The starting design was a 90-residue minibinder that lay with its second and third helices against uL23, a protein of the large ribosomal subunit of Staphylococcus aureus. All structures and binding changes described here were predicted by computer, and none was measured in an experiment.

Target sequence: MEARDILKRPVITEKSSEAMAEDKYTFDVDTRVNKTQVKMAVEEIFNVKVASVNIMNYKPKKKRMGRYQGYTNKRRKAIVTLKEGSIDLFN

Starting binder: DEELIAELDFSAFSPEQQEIARLMLRFFRRQGLSADEVGLDEDDNLIAKLPNPAIEFAFDFLNDILSREQRRRFARLLVEFLRRWRRRNQ

A model of the two together, with the target as the first chain:
């Protein structure tokens, strides 16, 4: 599984922006990956050193879409803490 | 960076998109992206003319959240920002 398949997109919200003050960066990740895979993907893509990864799983939710009702996709987020430097994507 | 970014016109973007656009301009500058490396393909997807995984990741994200017109506008803002930044740091 390639790094781009592991690390899907940055999560840029008020909460995740506040976490960047503590050198913590939040990403949506593939639902099948573990901490080690996320660490390797972030280090490869951003050329940084990762101190730790915390995984958070989000259950599907019902979603109103006008005349259609469905479920959001299962989501997995990773909060990545860097050893040194920053991922300026969130600064 | 903040002074240059404050001079740019973000009116084509929603308030939420404007915050993201400002963060992305700063990110691309810090990654060492030059203005001549910014491109658009035939579908107006933002592309990096030289391989760079972090820049490509960020462009893919922007392509997903911006409309076709907004991608064209962001490309112009990014190029303008990178050129102004280079002139100030000669």
């Amino acid at each position: 599984m390639e790094a781009r398949d592991i690390l899907k997109r940055p999560v840029i919200t008020e909460k995740s922006s506040e976490a960047m003050a503590e050198d913590k960066y939040t990403f949506d990740v593939d639902t099948r990956v573990n901490k080690t895979q996320v660490k390797m993907a972030v280090e490869e893509i951003f050329n940084v050193k990762v101190a730790s990864v915390n995984i958070m799983n989000y259950k599907p939710k019902k979603k109103r879409m006008g005349r259609y009702q469905g479920y959001t996709n299962k989501r997995r987020k990773a909060i990545v803490t860097l050893k040194e430097g920053s991922i300026d994507l969130f600064n | 960076d903040e002074e240059l970014i404050a001079e740019l016109d973000f009116s084509a973007f929603s308030p939420e998109q404007q915050e993201i656009a400002r963060l992305m301009l700063r990110f691309f500058r810090r990654q060492g992206l030059s203005a001549d490396e910014v491109g658009l393909d035939e579908d107006d997807n933002l592309i990096a003319k030289l391989p760079n995984p972090a820049i490509e990741f960020a462009f893919d994200f922007l392509n997903d959240i911006l409309s076709r017109e907004q991608r064209r506008r962001f490309a112009r803002l990014l190029v303008e920002f990178l050129r102004r930044w280079r002139r100030r740091n000669q």

On the binder's third helix, Phe57 sat among the target's Leu7, Lys8, Arg9, Pro10, Phe27, Phe46 and Leu89, with the binder's Phe61 one turn along. Binder residues Glu56 and Asp60 formed salt bridges with the target's Arg4, and Asp64 formed one with its Arg9. The second helix, from Leu23 to Arg30, lay mostly along the target's C-terminal tail, Asp88 to Asn91. This design was the first template, the best design so far on which each new candidate was built and against which it was judged.

The first candidate had leucine in place of Phe61, whose ring rested on the target's Arg9, Pro10 and Ile12. Computed binding went down. The binder could no longer be placed with confidence, so there were no new contacts to read, but leucine may have covered this patch less well than a flat ring.

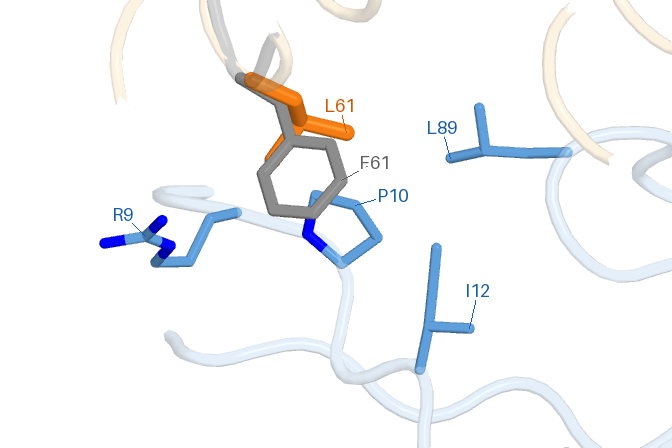
Leucine in place of Phe61, overlaid on the template's pose near target Arg9, Pro10 and Ile12, with the old side chain gray, the new one orange and target residues blue. In every panel, a dashed line is a polar contact in that particular model; the description keeps to bonds found in a majority of the models.

Next came tyrosine in place of Arg30, which leaned against Asp88 in the target's tail. This lowered computed binding and left the arrangement of the two chains uncertain. A stiff aromatic ring was perhaps a poor partner for an acidic, polar stretch.

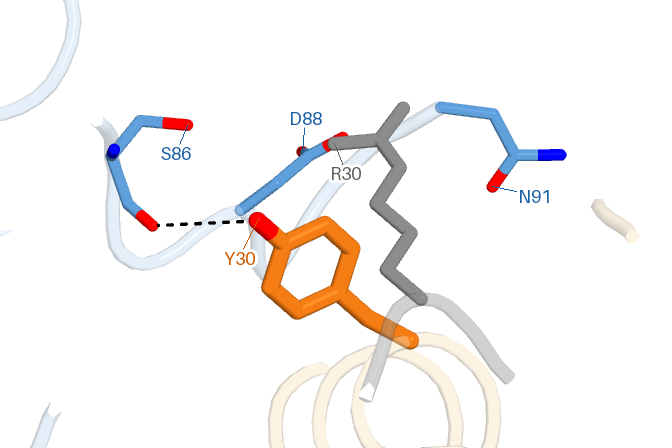
Tyrosine in place of Arg30, with target Ser86, Asp88 and Asn91.

The binder's Phe27 touched target Asp88 and Leu89, and the next candidate had tyrosine in its place. Computed binding fell, and no dependable complex emerged. Tyrosine differs only by a hydroxyl, which suggested that the ring's tip had little room or no hydrogen-bonding partner.

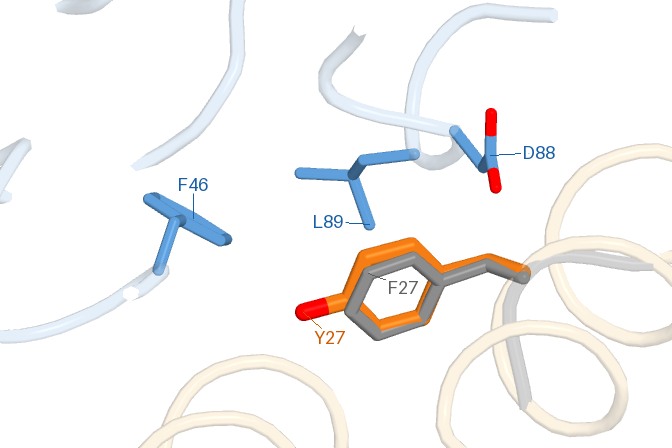
Tyrosine in place of binder Phe27, overlaid on the template's pose beside target Phe46, Asp88 and Leu89.

One candidate combined arginine in place of Leu23, serine in place of Ala54 and glutamate in place of Asp64. The leucine had touched target Ile12 and Asn91, the alanine had met Phe46 and shared a backbone hydrogen bond with Ile45, and the aspartate had paired with Arg9. Together they brought computed binding down. No clear binding mode remained, and although added polarity at nonpolar contacts was a plausible cause, no one substitution could be blamed.

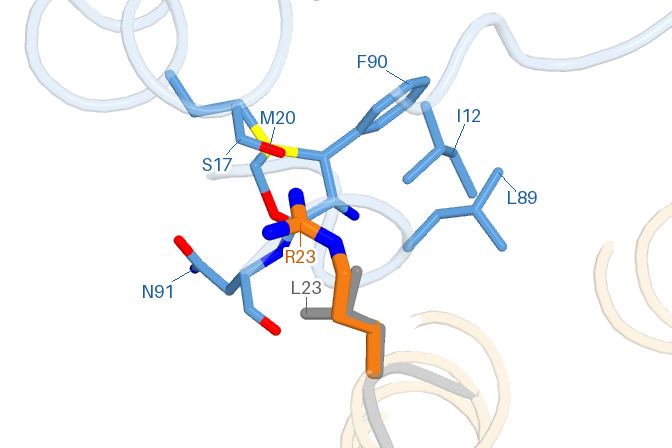
Arginine in place of Leu23, overlaid on the template's pose near target Ile12, Met20, Phe90 and Asn91.

Another carried alanine in place of Leu23, arginine in place of Glu56 and alanine in place of Ile65. On the target, the old residues had respectively touched Ile12 and Asn91, paired with Arg4 and grazed Arg9. Computed binding dropped, without a trustworthy placement. Smaller hydrophobic side chains or a positive charge facing the target's Arg4 could each have contributed.

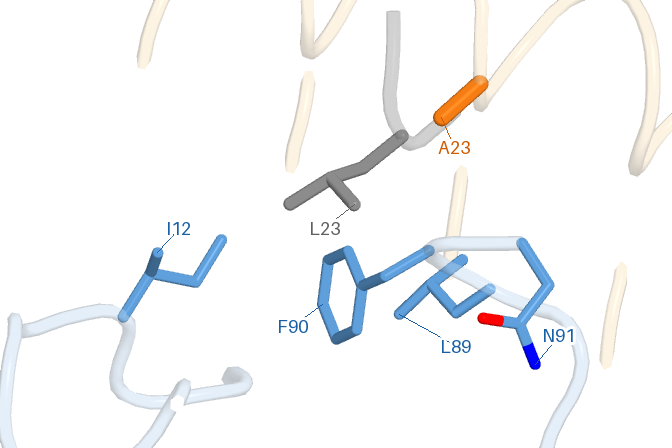
Alanine in place of Leu23, with target Ile12, Leu89, Phe90 and Asn91.

Valine was then tried in place of the binder's Phe27, the ring against target Asp88 and Leu89. Computed binding went down, and the binder's position became doubtful. Short, branched valine probably lacked the ring's reach, and it is also less comfortable in a helix.

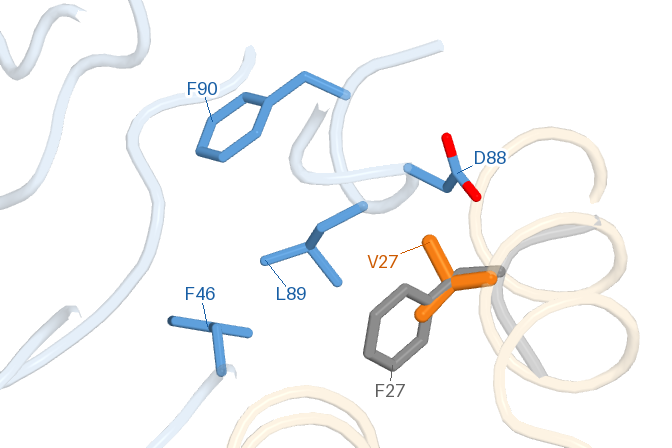
Valine in place of binder Phe27, overlaid on the template's pose near target Phe46, Asp88, Leu89 and Phe90.

Near the start of the third helix, phenylalanine went in place of Pro53, which rested on the target's Ile45. The result was lower computed binding, with no reliable structure to inspect. The ring may have been too bulky, or proline may have helped shape the helix's first turn.

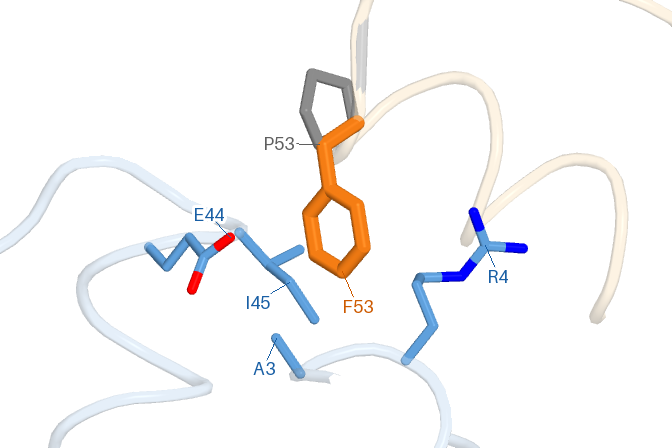
Phenylalanine in place of Pro53, overlaid on the template's pose by target Arg4, Glu44 and Ile45.

The following candidate put glutamate in place of Ala58, which only brushed the target's Leu89. Computed binding declined and the docking became uncertain. A longer, charged side chain would plausibly be hard to accommodate beside that leucine.

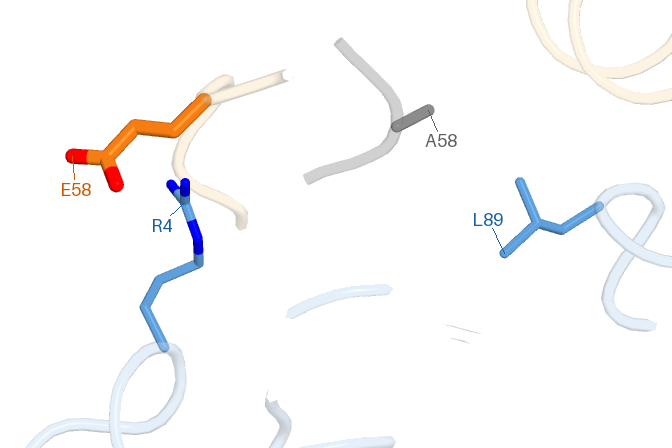
Glutamate in place of Ala58, overlaid on the template's pose with target Arg4 and Leu89.

Tryptophan was tried in place of Phe61, the ring over target Arg9, Pro10 and Ile12. Computed binding went up, and this candidate became the template. The new ring lay on Pro10 and Ile12, while binder Leu23 gained a contact with target Phe90 and binder Phe57 one with target Ile45. An aromatic face seemed to suit the patch, and the gain may have come partly from the neighbours settling differently.

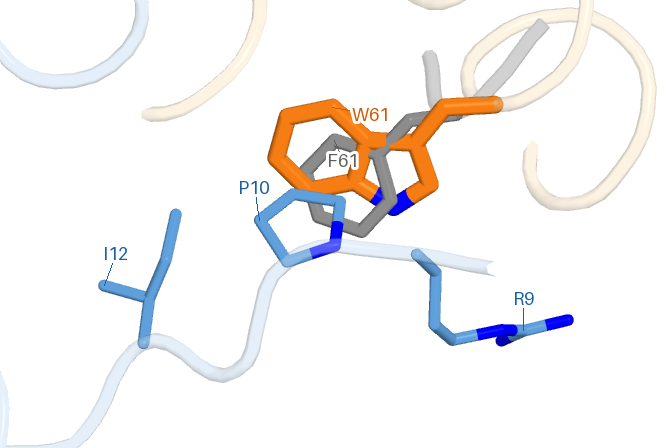
Tryptophan in place of Phe61, with target Arg9, Pro10 and Ile12.

Onto that template went asparagine in place of Arg30, tyrosine in place of Phe57 and aspartate in place of Arg76. Arg30 had by now been lying against target Asp88 with a salt bridge and a hydrogen bond to its backbone. Phe57 had filled the pocket around target Leu7, Pro10 and Phe46, and Arg76 had made no lasting contact. Computed binding rose sharply, and all three substitutions were carried forward.

Tyr57 stayed in the pocket and hydrogen-bonded to the backbone of target Leu7 and Arg9, while Asn30 bonded to the backbone of target Asp88 and Asn91. Contacts along the second helix also rearranged. The binder's Phe27 left target Asp88 and gained Phe46 and Phe90, its Met24 lost target Leu89, and its Arg29 took over from Arg26 in bonding to target Asn91. Satisfying the target's backbone polar groups was a likely benefit, though this candidate alone could not divide the credit.

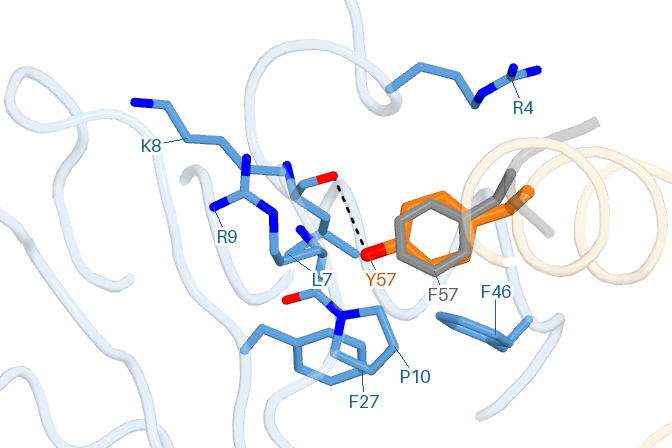
Tyrosine in place of Phe57, among target Arg4, Leu7, Arg9, Pro10, Phe27 and Phe46.

The next substitution was methionine in place of Glu19, a second-helix residue with no persistent hold on the target. It raised computed binding and joined the template. Met19 reached target Ile12 and Thr13, so its flexible, nonpolar chain probably extended the interface where glutamate had offered little.

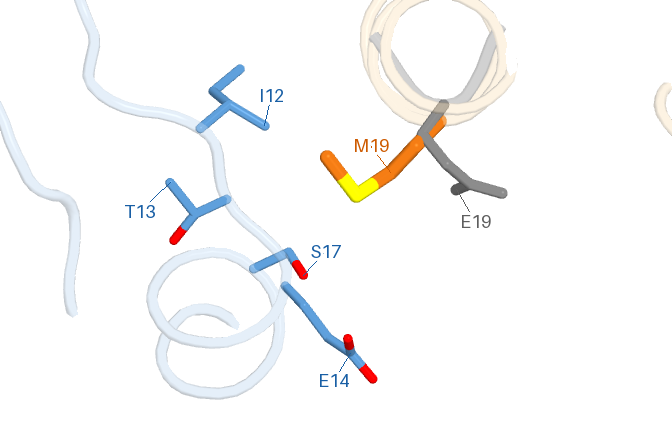
Methionine in place of Glu19, with target Ile12, Thr13, Glu14 and Ser17.

Leucine in place of Ala54, proline in place of Glu56 and leucine in place of Ile65 were tested together. Ala54 had its backbone bond to target Ile45 and its contact with Phe46, Glu56 just grazed target Arg4, and Ile65 had no regular partner. Computed binding fell steeply, leaving no credible complex. Proline could have disturbed the helix, or Leu54 could have crowded a close backbone approach, but the effects were not separated.

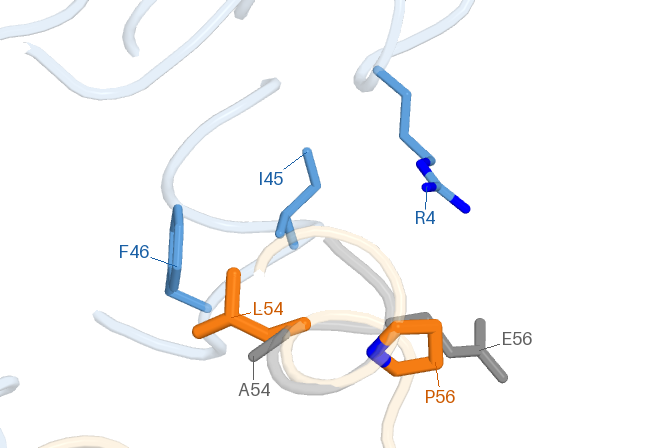
Leucine in place of Ala54 and proline in place of Glu56, overlaid on the template's pose near target Arg4, Ile45 and Phe46.

Phenylalanine then returned in place of Trp61, which covered target Pro10 and Ile12. Computed binding held about steady, and the template kept tryptophan. The smaller ring touched the same residues, so either aromatic appeared adequate in this setting. The contacts did not explain why tryptophan's earlier advantage had faded.

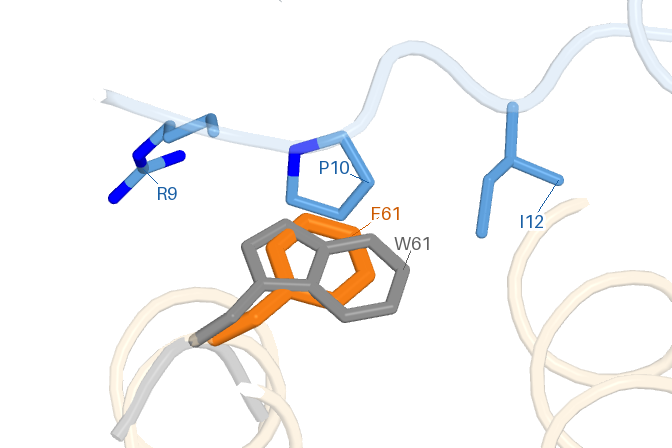
Phenylalanine in place of Trp61, with target Arg9, Pro10 and Ile12.

Another candidate had tryptophan in place of Tyr57, which bonded to the backbone of target Leu7 and Arg9 and nestled against Pro10, Ile45 and Phe46. Computed binding went down a long way. Trp57 touched much of the pocket and kept the bond to Leu7, but lost the one to Arg9. Binder Ala54 gained a contact with target Ile45, and binder Glu56 a salt bridge with target Arg4. These additions apparently could not make up for tyrosine's particular fit and hydrogen bonding.

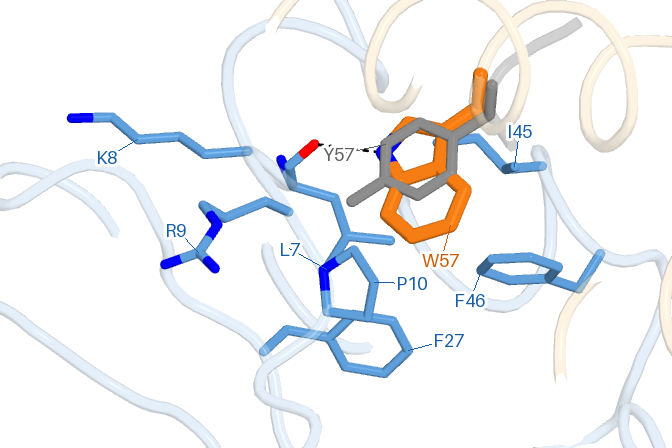
Tryptophan in place of Tyr57, among target Leu7, Arg9, Pro10, Phe27, Ile45 and Phe46.

Arginine was put back in place of Asn30, the partner of the target backbone at Asp88 and Asn91. A large drop in computed binding followed. Arg30 still bonded to Asn91 but merely leaned on Asp88, and the binder shifted. It gained contacts with target Asp88 and Leu89, while its Met19 and Ile20 came away from target Ile12, and Met19 from Thr13 too. The short amide thus seemed to hold the second helix where both ends could engage, which argued that it had contributed to the earlier combined gain.

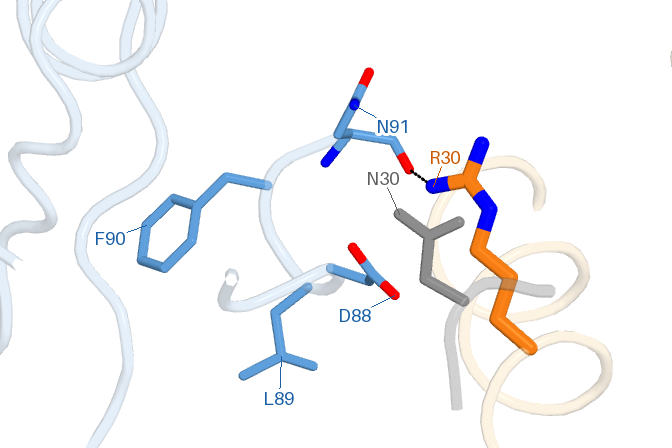
Arginine in place of Asn30, with target Asp88, Leu89, Phe90 and Asn91.

A further candidate brought glutamate in place of Ile20, tyrosine in place of the binder's Phe27 and arginine in place of Trp61. On the target, the isoleucine had touched Ile12, the phenylalanine Phe46, Leu89 and Phe90, and the tryptophan Pro10 and Ile12. Computed binding plunged, and the chains found no convincing fit. Each substitution brought a polar or charged group to a nonpolar surface, so any or all might have been responsible.

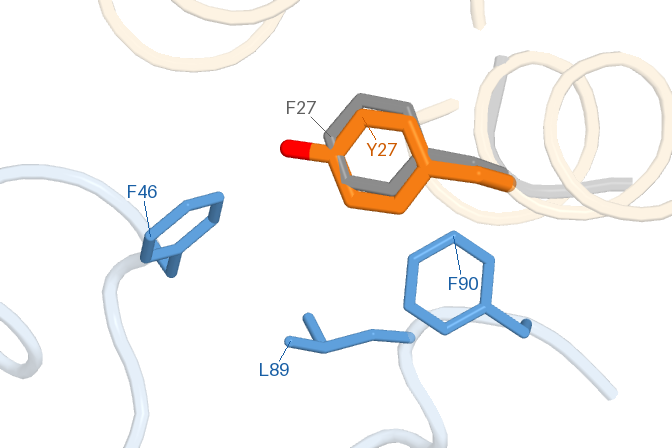
Tyrosine in place of binder Phe27, overlaid on the template's pose beside target Phe46, Leu89 and Phe90.

Phenylalanine in place of Tyr57 revisited the pocket residue that bonded to target Leu7 and Arg9. Computed binding went down. The ring still occupied the pocket, and binder Ala54 gained a contact with target Ile45, but tyrosine's hydrogen bonds were gone. Since only the hydroxyl had been removed, those bonds were the likely source of its advantage.

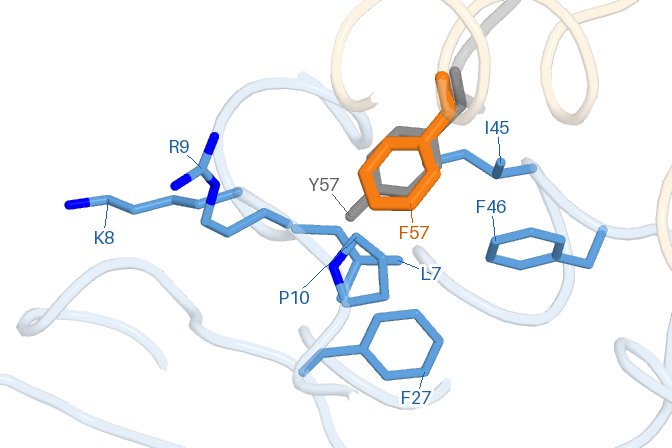
Phenylalanine in place of Tyr57, among target Leu7, Lys8, Arg9, Pro10, Phe27 and Phe46.

Histidine went in place of Met24, which lay against the target's Phe90. Computed binding dropped heavily, and the binder could not be reliably positioned. A rigid, polar ring was probably a poor stand-in for a pliable hydrophobic chain.

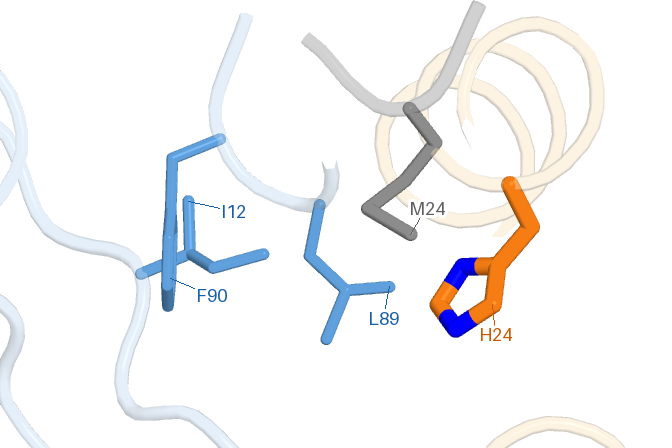
Histidine in place of Met24, with target Ile12, Leu89 and Phe90.

Tyrosine in place of the binder's Phe27 was also tried alone on this template, where the ring sat among target Phe46, Leu89 and Phe90. It sent computed binding far down, with no well-defined complex. The likeliest reading was that this nonpolar cluster could not accommodate a hydroxyl.

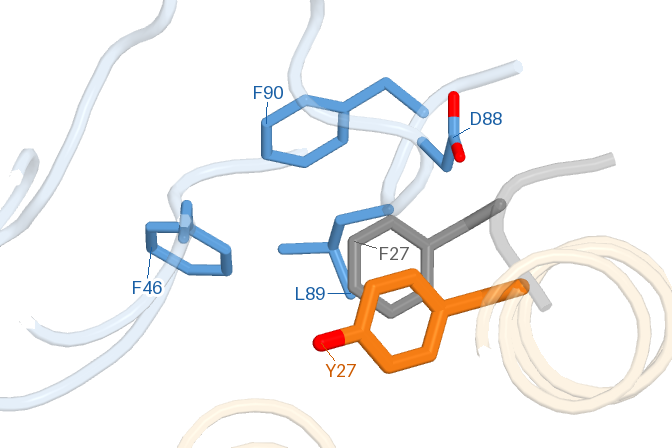
Tyrosine in place of binder Phe27, with target Phe46, Asp88, Leu89 and Phe90.

The best design overall was the template that emerged when Met19 was added to Asn30, Tyr57, Trp61 and Asp76. Its computed binding was far above that of the starting design, and its interface was predicted with confidence.

Final binder: DEELIAELDFSAFSPEQQMIARLMLRFFRNQGLSADEVGLDEDDNLIAKLPNPAIEYAFDWLNDILSREQRRRFADLLVEFLRRWRRRNQ

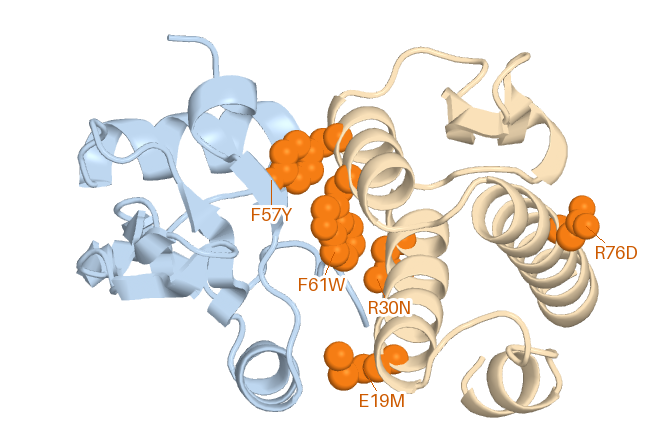
The whole final complex, with the target pale blue, the binder pale orange and the side chains that differ from the start as orange spheres.

Against this target, the predictions favored hydrophobic packing from two helices, pinned by hydrogen bonds to the target's backbone. The clearest preferences were tyrosine at binder position 57, bonding to target Leu7 and Arg9, and asparagine at 30, bonding to target Asp88 and Asn91. Around them, the predictions favored phenylalanine at 27 against target Phe46, Leu89 and Phe90, tryptophan or phenylalanine at 61 over target Pro10 and Ile12, and methionines at 19 and 24. The binder's nonpolar Ile20 and Leu23, compact Pro53 and Ala54, Arg26 against target Phe90 and Asp60 paired with target Arg4 completed the interface, though of these only Pro53 was tested alone. Asp76 had no demonstrated role.

Computed binding suffered with tyrosine or valine at binder position 27, arginine or tyrosine at 30, phenylalanine or tryptophan at 57, leucine at 61, phenylalanine at 53, histidine at 24 and glutamate at 58. In general, the predictions favored keeping polar and charged groups off the target's hydrophobic patches unless a hydrogen-bonding partner lay within reach.